Antibody design against a Thiothrix lacustris HPt domain

A phenylalanine projects from a helix of the target, the HPt domain-containing protein of Thiothrix lacustris, and both chains of the starting antibody Fv gather around its ring. The target sequence may represent just one domain of the protein.

Target: MSNKMFAAMGAVAMQIGEKETIELFQFALPIVIERQHALEQHLRAKEWAEFKQFAHKSIGSVRIYGSERLEVLLRQAHDIDNDGVDLLAYQQELSKEFEAVIDGIREWLAAH

Starting antibody: VH: QVQLKQSDAELVKPGASVKISCKASGYILTSSSLHWVKQKPEQGLDWIGYIFFRNGKTKYNEKFKDKVTLTADKSSSTASMHLNSLTSEDSAVYFCKRWDDFFFYWGQGTTLTVSS VL: DILMTQSHKFMSTSVGDRVSITCKASQDIIDLLAWYQQKPGRSPKVLIYSASYRDTGVPDRFTGSGSGTDFTLTISNVQSEDLTDYFCQQLLSVHWTFGVGTKLELK

Backbone model:
């Protein structure tokens, strides 16, 4: 887990309290997992319109975990169907960053 | 395209119970959750609670804890809200809504009228 | 609970005008705020999510801004169909709370 992610999650806890942050992250965790799966399914099926729209809508929900790289990847979805895009590399990086966020949430919850 | 279709309007007598349903269609995620919101005329919106389809986990606004029971049937992708011991204060439009996938996607609302 | 305050219950405007509707959170909610439009007898329609991102199909005249505690929905070049109710919602806490709404009316 990156220092930025851990700091971002700590900032949420400072703002709303530790108990409330635990509730938020426990609630959000299965939803973040579902978003990863839905995005990967649209990408694999080359459902570009659905992928672009869902990626765009997911940006806001990932910001509080402090993953700048995942936010960049979700914004890059706008150009996913352009010629020259390495879809395999994009998919691998998207999966890696989602898993990093998911693991970060789990680590934070385990420590609190 | 996810759609949330709610059951029809209800007219009931005080003291009765009622069940309002919300069916999710389109591609359905097994970890999907549904939230319920109450809107009285000329008043703001009150969050009632949520339920996860996958495991039935719920959370209730304390204000509604003794009034409402939420259930879900993942095989039919249908969540239900049971309201007991109805009074005129329960007359409202009730909405279901998916969290965060669809800030923007609400069921059409179910009007509940409690009248003697 | 995070209290969401909209300072004006009613605002008067004219077609073609620019109007700004405000929402204030009782504590920092980062940018986890949505703006909704609701016409009578209809379900809410999201306009803006994450404080500044327009939903698909929402006209460019709707702009969201702000972060932390102070948020603004701006409608430029107001149209007659925009004369309805607008409210905000915070999404940081799992206990959702909503602004009571601002009704935009013809001057």

Nothing here is measured at the bench; structures and binding effects alike are computed. HC and LC mark the antibody's heavy and light chains, residues without a chain label belong to the target, and numbering runs sequentially along each chain. Each trial is made on, and compared with, the best design so far, called the template.

1. What happens with HC F52L, which replaces a CDR-H2 ring resting against target F27? Prediction: the substitution is harmless, and the template stays. The leucine finds no lasting contact and LC I30 leaves I64, so these contacts appear dispensable here.

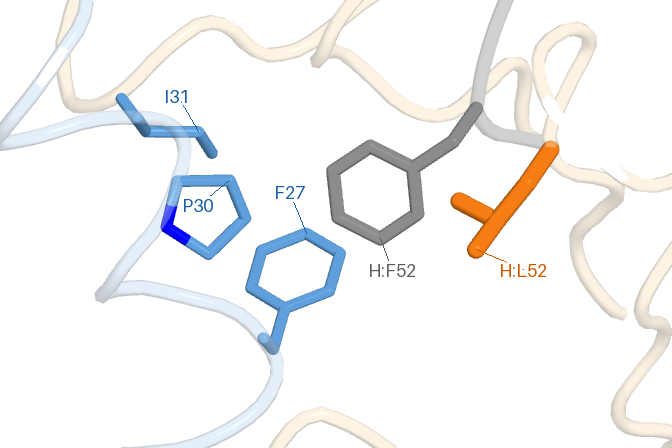
HC F52L beside target F27, P30 and I31, with the old side chain gray, the new one orange and target residues blue. Throughout, dashed lines are the polar contacts of just the one model drawn; only those that persist from model to model count as bonds in the text.

2. How does HC S31G + LC I30L + LC Y49S fare? The serine touches P30 and hydrogen-bonds through its backbone to E34, the isoleucine meets I64, and the framework tyrosine bonds to H56 and leans on K57. Prediction: computed binding goes down. The complex cannot be modelled reliably, so losing the tyrosine's reach is only one possible cause.

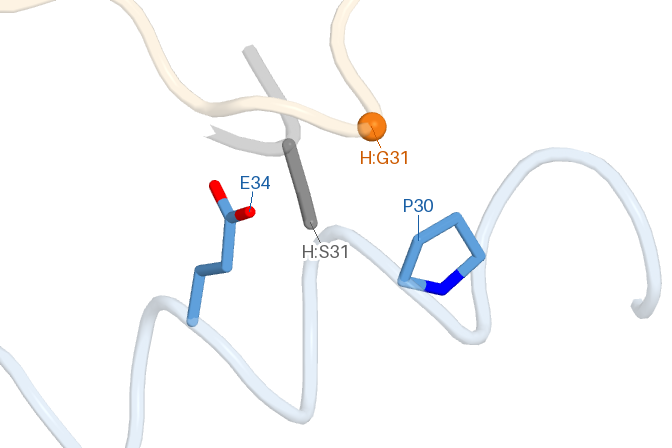
HC S31G with target P30 and E34.

3. LC V94, in CDR-L3, nestles against E23, L24 and F27. What does LC V94P do? Prediction: the effect is negative. No dependable structure emerges, but proline restricts the backbone and may bend the loop away from this patch.

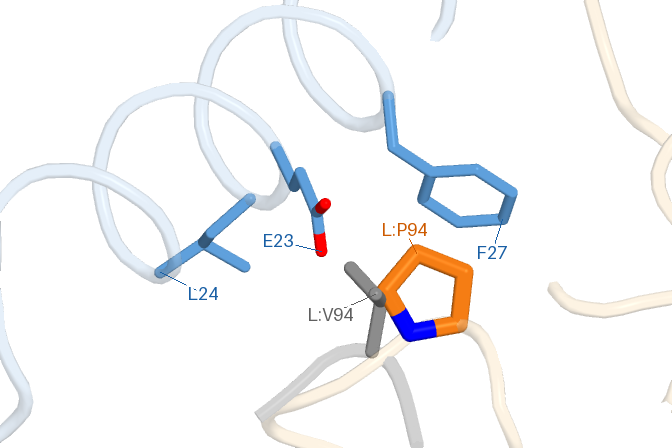
LC V94P with target E23, L24 and F27.

4. What about HC W99Y + HC D100L + LC V94Y? In CDR-H3 the tryptophan covers F27 and I31 while the aspartate has no stable partner, and the valine meets E23, L24 and F27. Prediction: computed binding falls sharply. The antibody's placement is uncertain; shrinking one neighbour of F27 while enlarging another may spoil the fit.

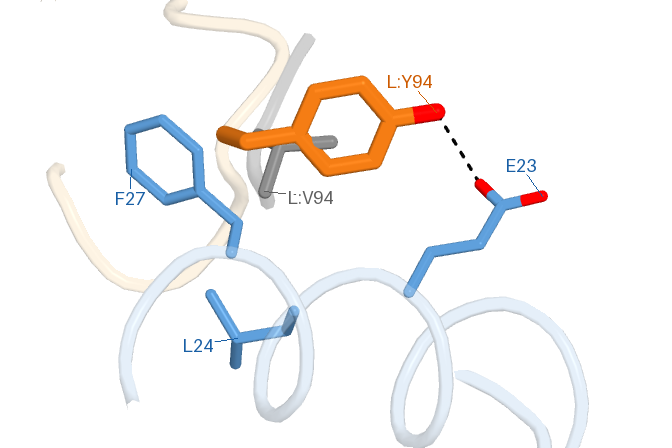
LC V94Y with target E23, L24 and F27.

5. HC S31 contacts P30 and E34, whereas LC S93 and LC W96 have no regular hold on the target. What follows from HC S31L + LC S93M + LC W96F? Prediction: the set is helpful and becomes the template. The leucine lies against E34, the methionine reaches I16 and E20, and the phenylalanine meets F27. HC R98 also gains a salt bridge to E34, though some packing elsewhere disappears. Engaging idle CDR-L3 positions probably contributes, but no substitution is isolated.

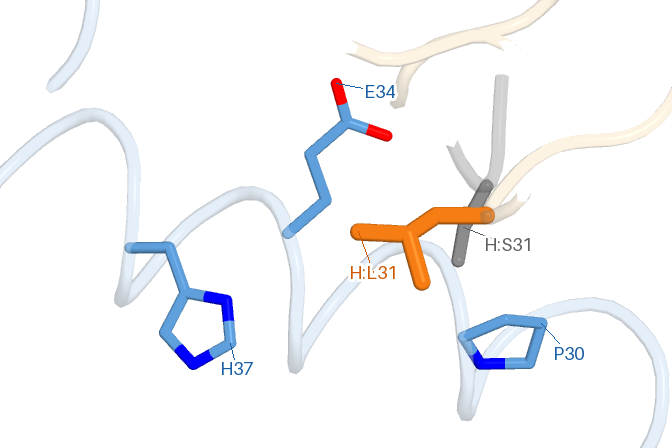
HC S31L with target P30, E34 and H37.

6. How do the charge and size changes of HC I28R + HC D101E + LC D55L play out? HC I28 grazes E34, HC D101 pairs with R35 and hydrogen-bonds to S61, and LC D55 pairs with K57. Prediction: they are very harmful together. The new contacts are unresolved, although leucine cannot keep the salt bridge to K57, which may be part of the cost.

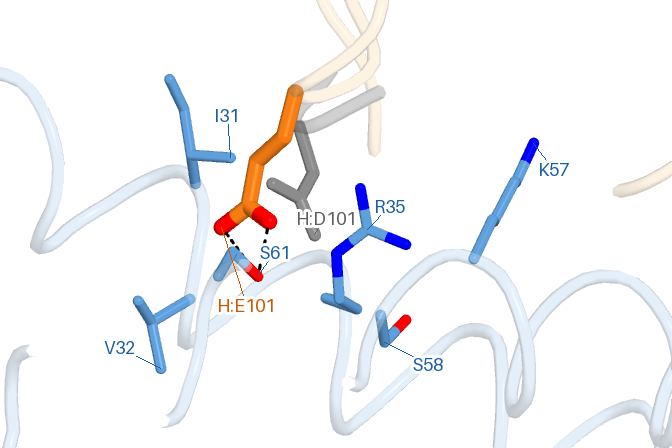
HC D101E with target residues including R35, K57 and S61.

7. HC F103 lies against Q53, F54 and K57, LC L92 against I16, and LC V94 against E23 and L24. Where does HC F103W + LC L92Q + LC V94N lead? Prediction: the effect is strongly negative. No convincing arrangement is found; polar amides may be poor partners for the greasy I16 and L24.

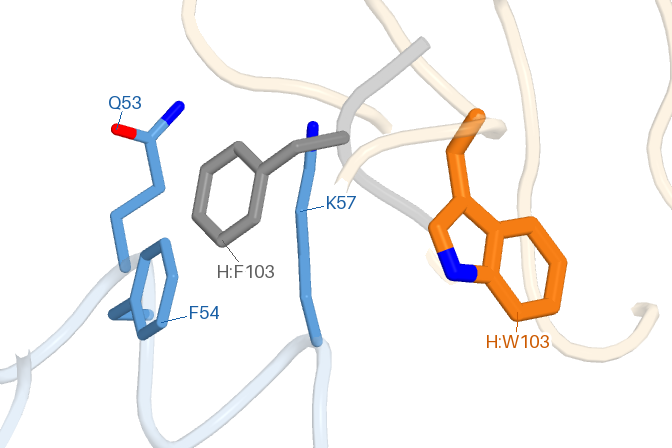
HC F103W, laid onto the template's pose, with target Q53, F54 and K57.

8. What comes of HC H35V + HC F52W + HC F102S? HC H35 touches F27, HC F52 touches F27 and P30, and HC F102 rests on K57 and S61, its backbone bonding to K57. Prediction: computed binding goes up greatly, making this the template. The valine is out of steady contact, the tryptophan spans Q26, F27 and P30, and the serine hydrogen-bonds to the backbone of K57. HC Y50 gains a hydrogen bond to E23 and HC W99 reaches L24, while HC L31 leaves E34. Broader aromatic cover of this helix is a plausible reason, though the credit belongs to the set.

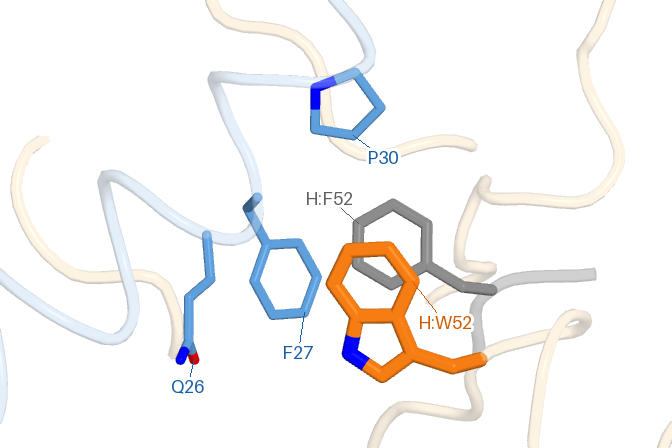
HC F52W with target Q26, F27 and P30.

9. LC M93 stretches across I16 and E20. What is the effect of LC M93V? Prediction: it impairs binding severely. Valine keeps I16 but misses E20, and HC Y50 loses E23. Methionine's long, flexible chain seems to cover a surface that a short, branched one cannot.

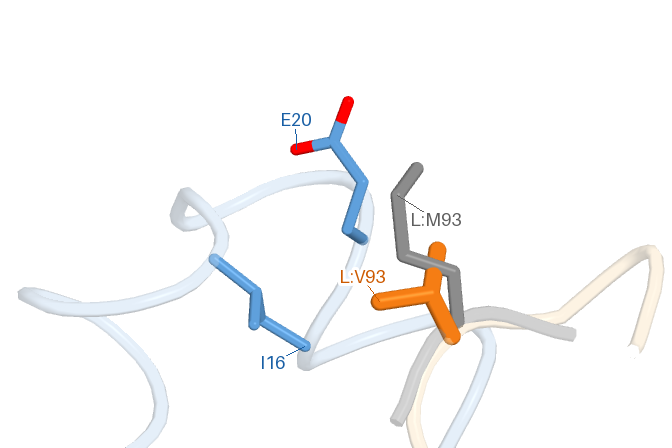
LC M93V with target I16 and E20.

10. What of HC L29F + HC S32T + LC I30L, all at loop positions lacking a consistent target contact? Prediction: the combination is harmful. The threonine meets I31, the leucine brushes I64, and the phenylalanine stays unengaged. These contacts do not explain the decline.

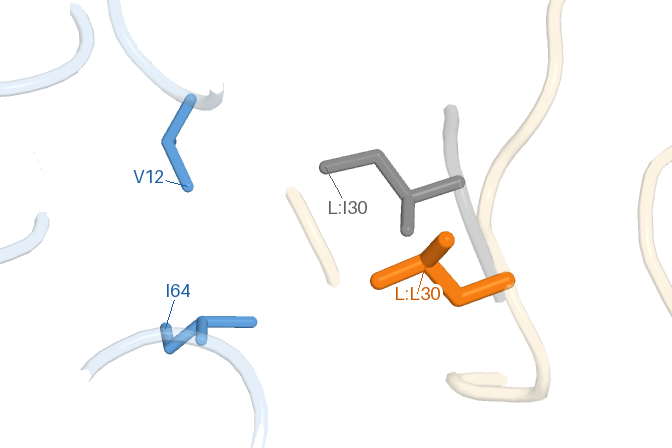
LC I30L with target V12 and I64.

11. LC Y53, in CDR-L2, rests on I59 and hydrogen-bonds to R75, LC L91 just reaches L24, and LC I30 has no firm contact. How does LC I30T + LC Y53F + LC L91R turn out? Prediction: computed binding drops steeply. Without a trustworthy structure, the missing hydroxyl and a new charge near nonpolar L24 both remain suspects.

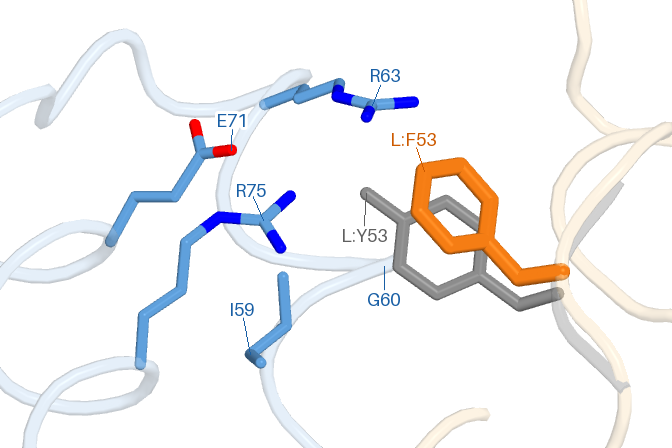
LC Y53F, laid onto the template's pose, with target residues including I59, R63 and R75.

12. And HC F103T + LC D31S + LC Y53F? The phenylalanine contacts R35, F54 and K57, the aspartate pairs with R63, and the tyrosine meets I59 and R75. Prediction: the effect is large and negative. The antibody shifts, the threonine and serine disengage, and LC F53 touches H56 and I59 without bonding to R75. Lost packing and lost links to the arginines could both matter.

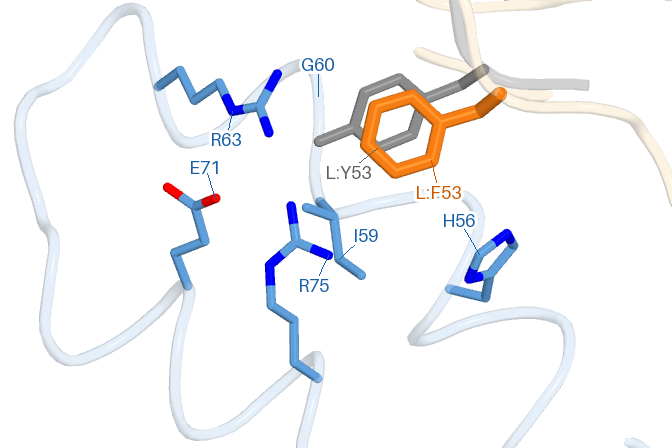
LC Y53F with target residues including H56, I59, R63 and R75.

13. What does LC V94G do to a position touching E23, L24 and F27? Prediction: it is highly harmful. Glycine only skims E23 and F27, and new HC contacts with E34 and H37 do not compensate. Together with the proline result, this suggests that valine both fills the space and suits the loop's shape.

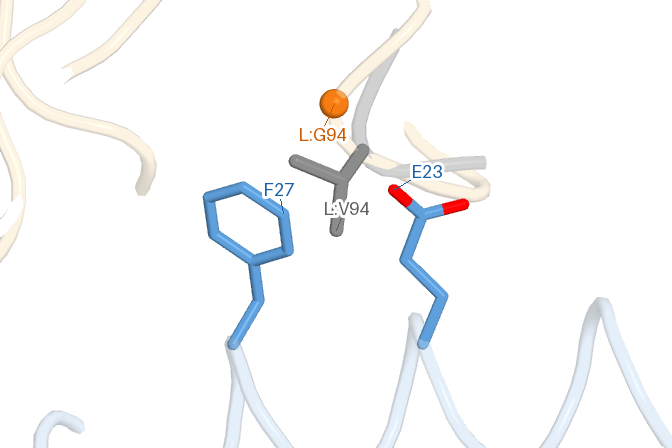
LC V94G with target E23 and F27, the template laid onto the new pose.

14. HC W52 covers Q26, F27 and P30, HC F103 meets R35, F54 and K57, and LC Q27 bonds to the backbone of Q15. What results from HC W52M + HC F103Q + LC Q27V? Prediction: computed binding goes far down. The methionine retains only F27, the glutamine only F54, and the valine touches Q15 without the bond. Reduced aromatic surface may outweigh a new hydrogen bond from HC K57 to Q26.

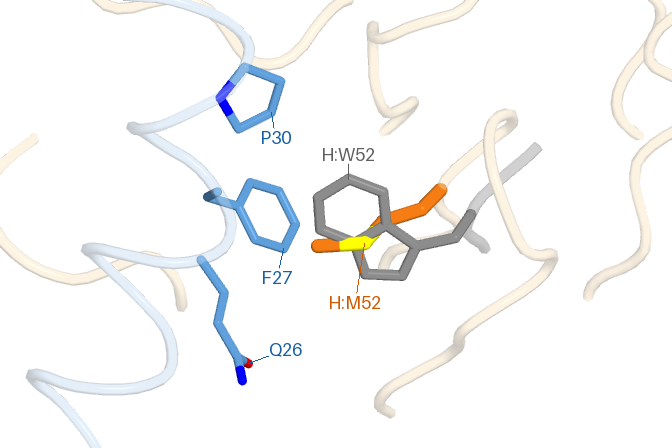
HC W52M with target Q26, F27 and P30.

15. HC D101 forms a salt bridge with R35. What happens with HC D101F? Prediction: it improves binding and joins the template. The ring settles against L24, S61 and I64, and the backbone of HC S102 gains a hydrogen bond to K57. Burying this largely nonpolar patch is apparently worth more than the charge pair.

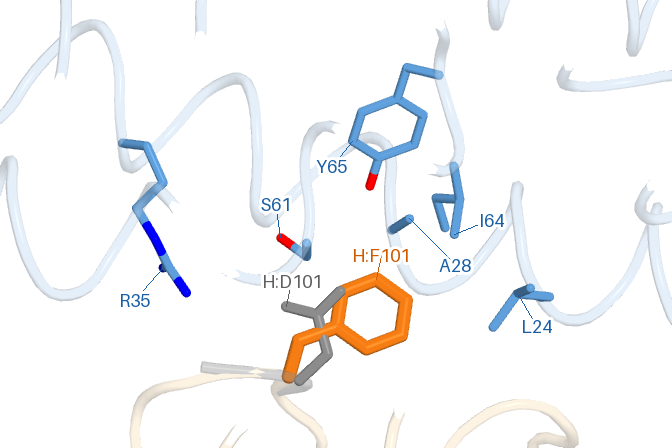
HC D101F with target residues including L24, R35, S61 and I64.

16. How does HC L29F + HC S33P + LC I30L compare? The leucine has no persistent contact, the serine touches F27, and the isoleucine grazes Q15. Prediction: computed binding is about level, so the template stays. Proline keeps the F27 contact and the other new residues are unengaged, which may explain the tolerance, although HC W52 slips off P30.

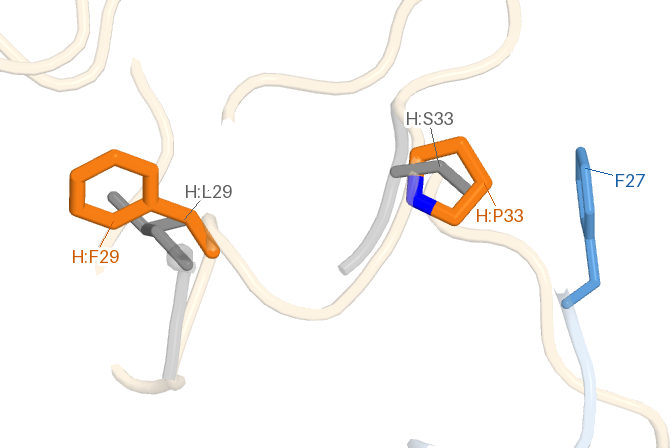
HC S33P + HC L29F with target F27.

The best design comes from trial 15 and is predicted to bind far better than the start. It carries HC S31L + HC H35V + HC F52W + HC D101F + HC F102S + LC S93M + LC W96F.

Final antibody: VH: QVQLKQSDAELVKPGASVKISCKASGYILTLSSLVWVKQKPEQGLDWIGYIWFRNGKTKYNEKFKDKVTLTADKSSSTASMHLNSLTSEDSAVYFCKRWDFSFFYWGQGTTLTVSS VL: DILMTQSHKFMSTSVGDRVSITCKASQDIIDLLAWYQQKPGRSPKVLIYSASYRDTGVPDRFTGSGSGTDFTLTISNVQSEDLTDYFCQQLLMVHFTFGVGTKLELK

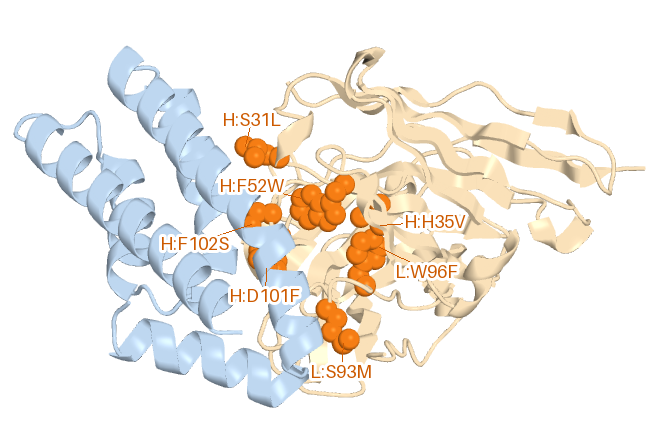
The whole final complex, with the target pale blue, the antibody pale orange and side chains that differ from the start as orange spheres.

So what does this target want? The predictions favor aromatic cover around F27, supplied by HC Y50, HC W52 and HC W99, with HC F103 against R35, F54 and K57. Single substitutions give the clearest support to phenylalanine at HC 101 against L24 and I64, a long methionine at LC 93 across I16 and E20, and a compact valine at LC 94.

Around this core, the favored model pairs HC K59 with E23, HC R98 with E34, HC D100 with R35, LC D31 with R63 and LC D55 with K57, while LC Y53 hydrogen-bonds to R75. The predictions argue against valine at LC 93 and glycine or proline at LC 94. Less certainly, since these changes come only in groups, they discourage stripping away the light chain's polar partners or trading the ring of HC F103 for a polar side chain.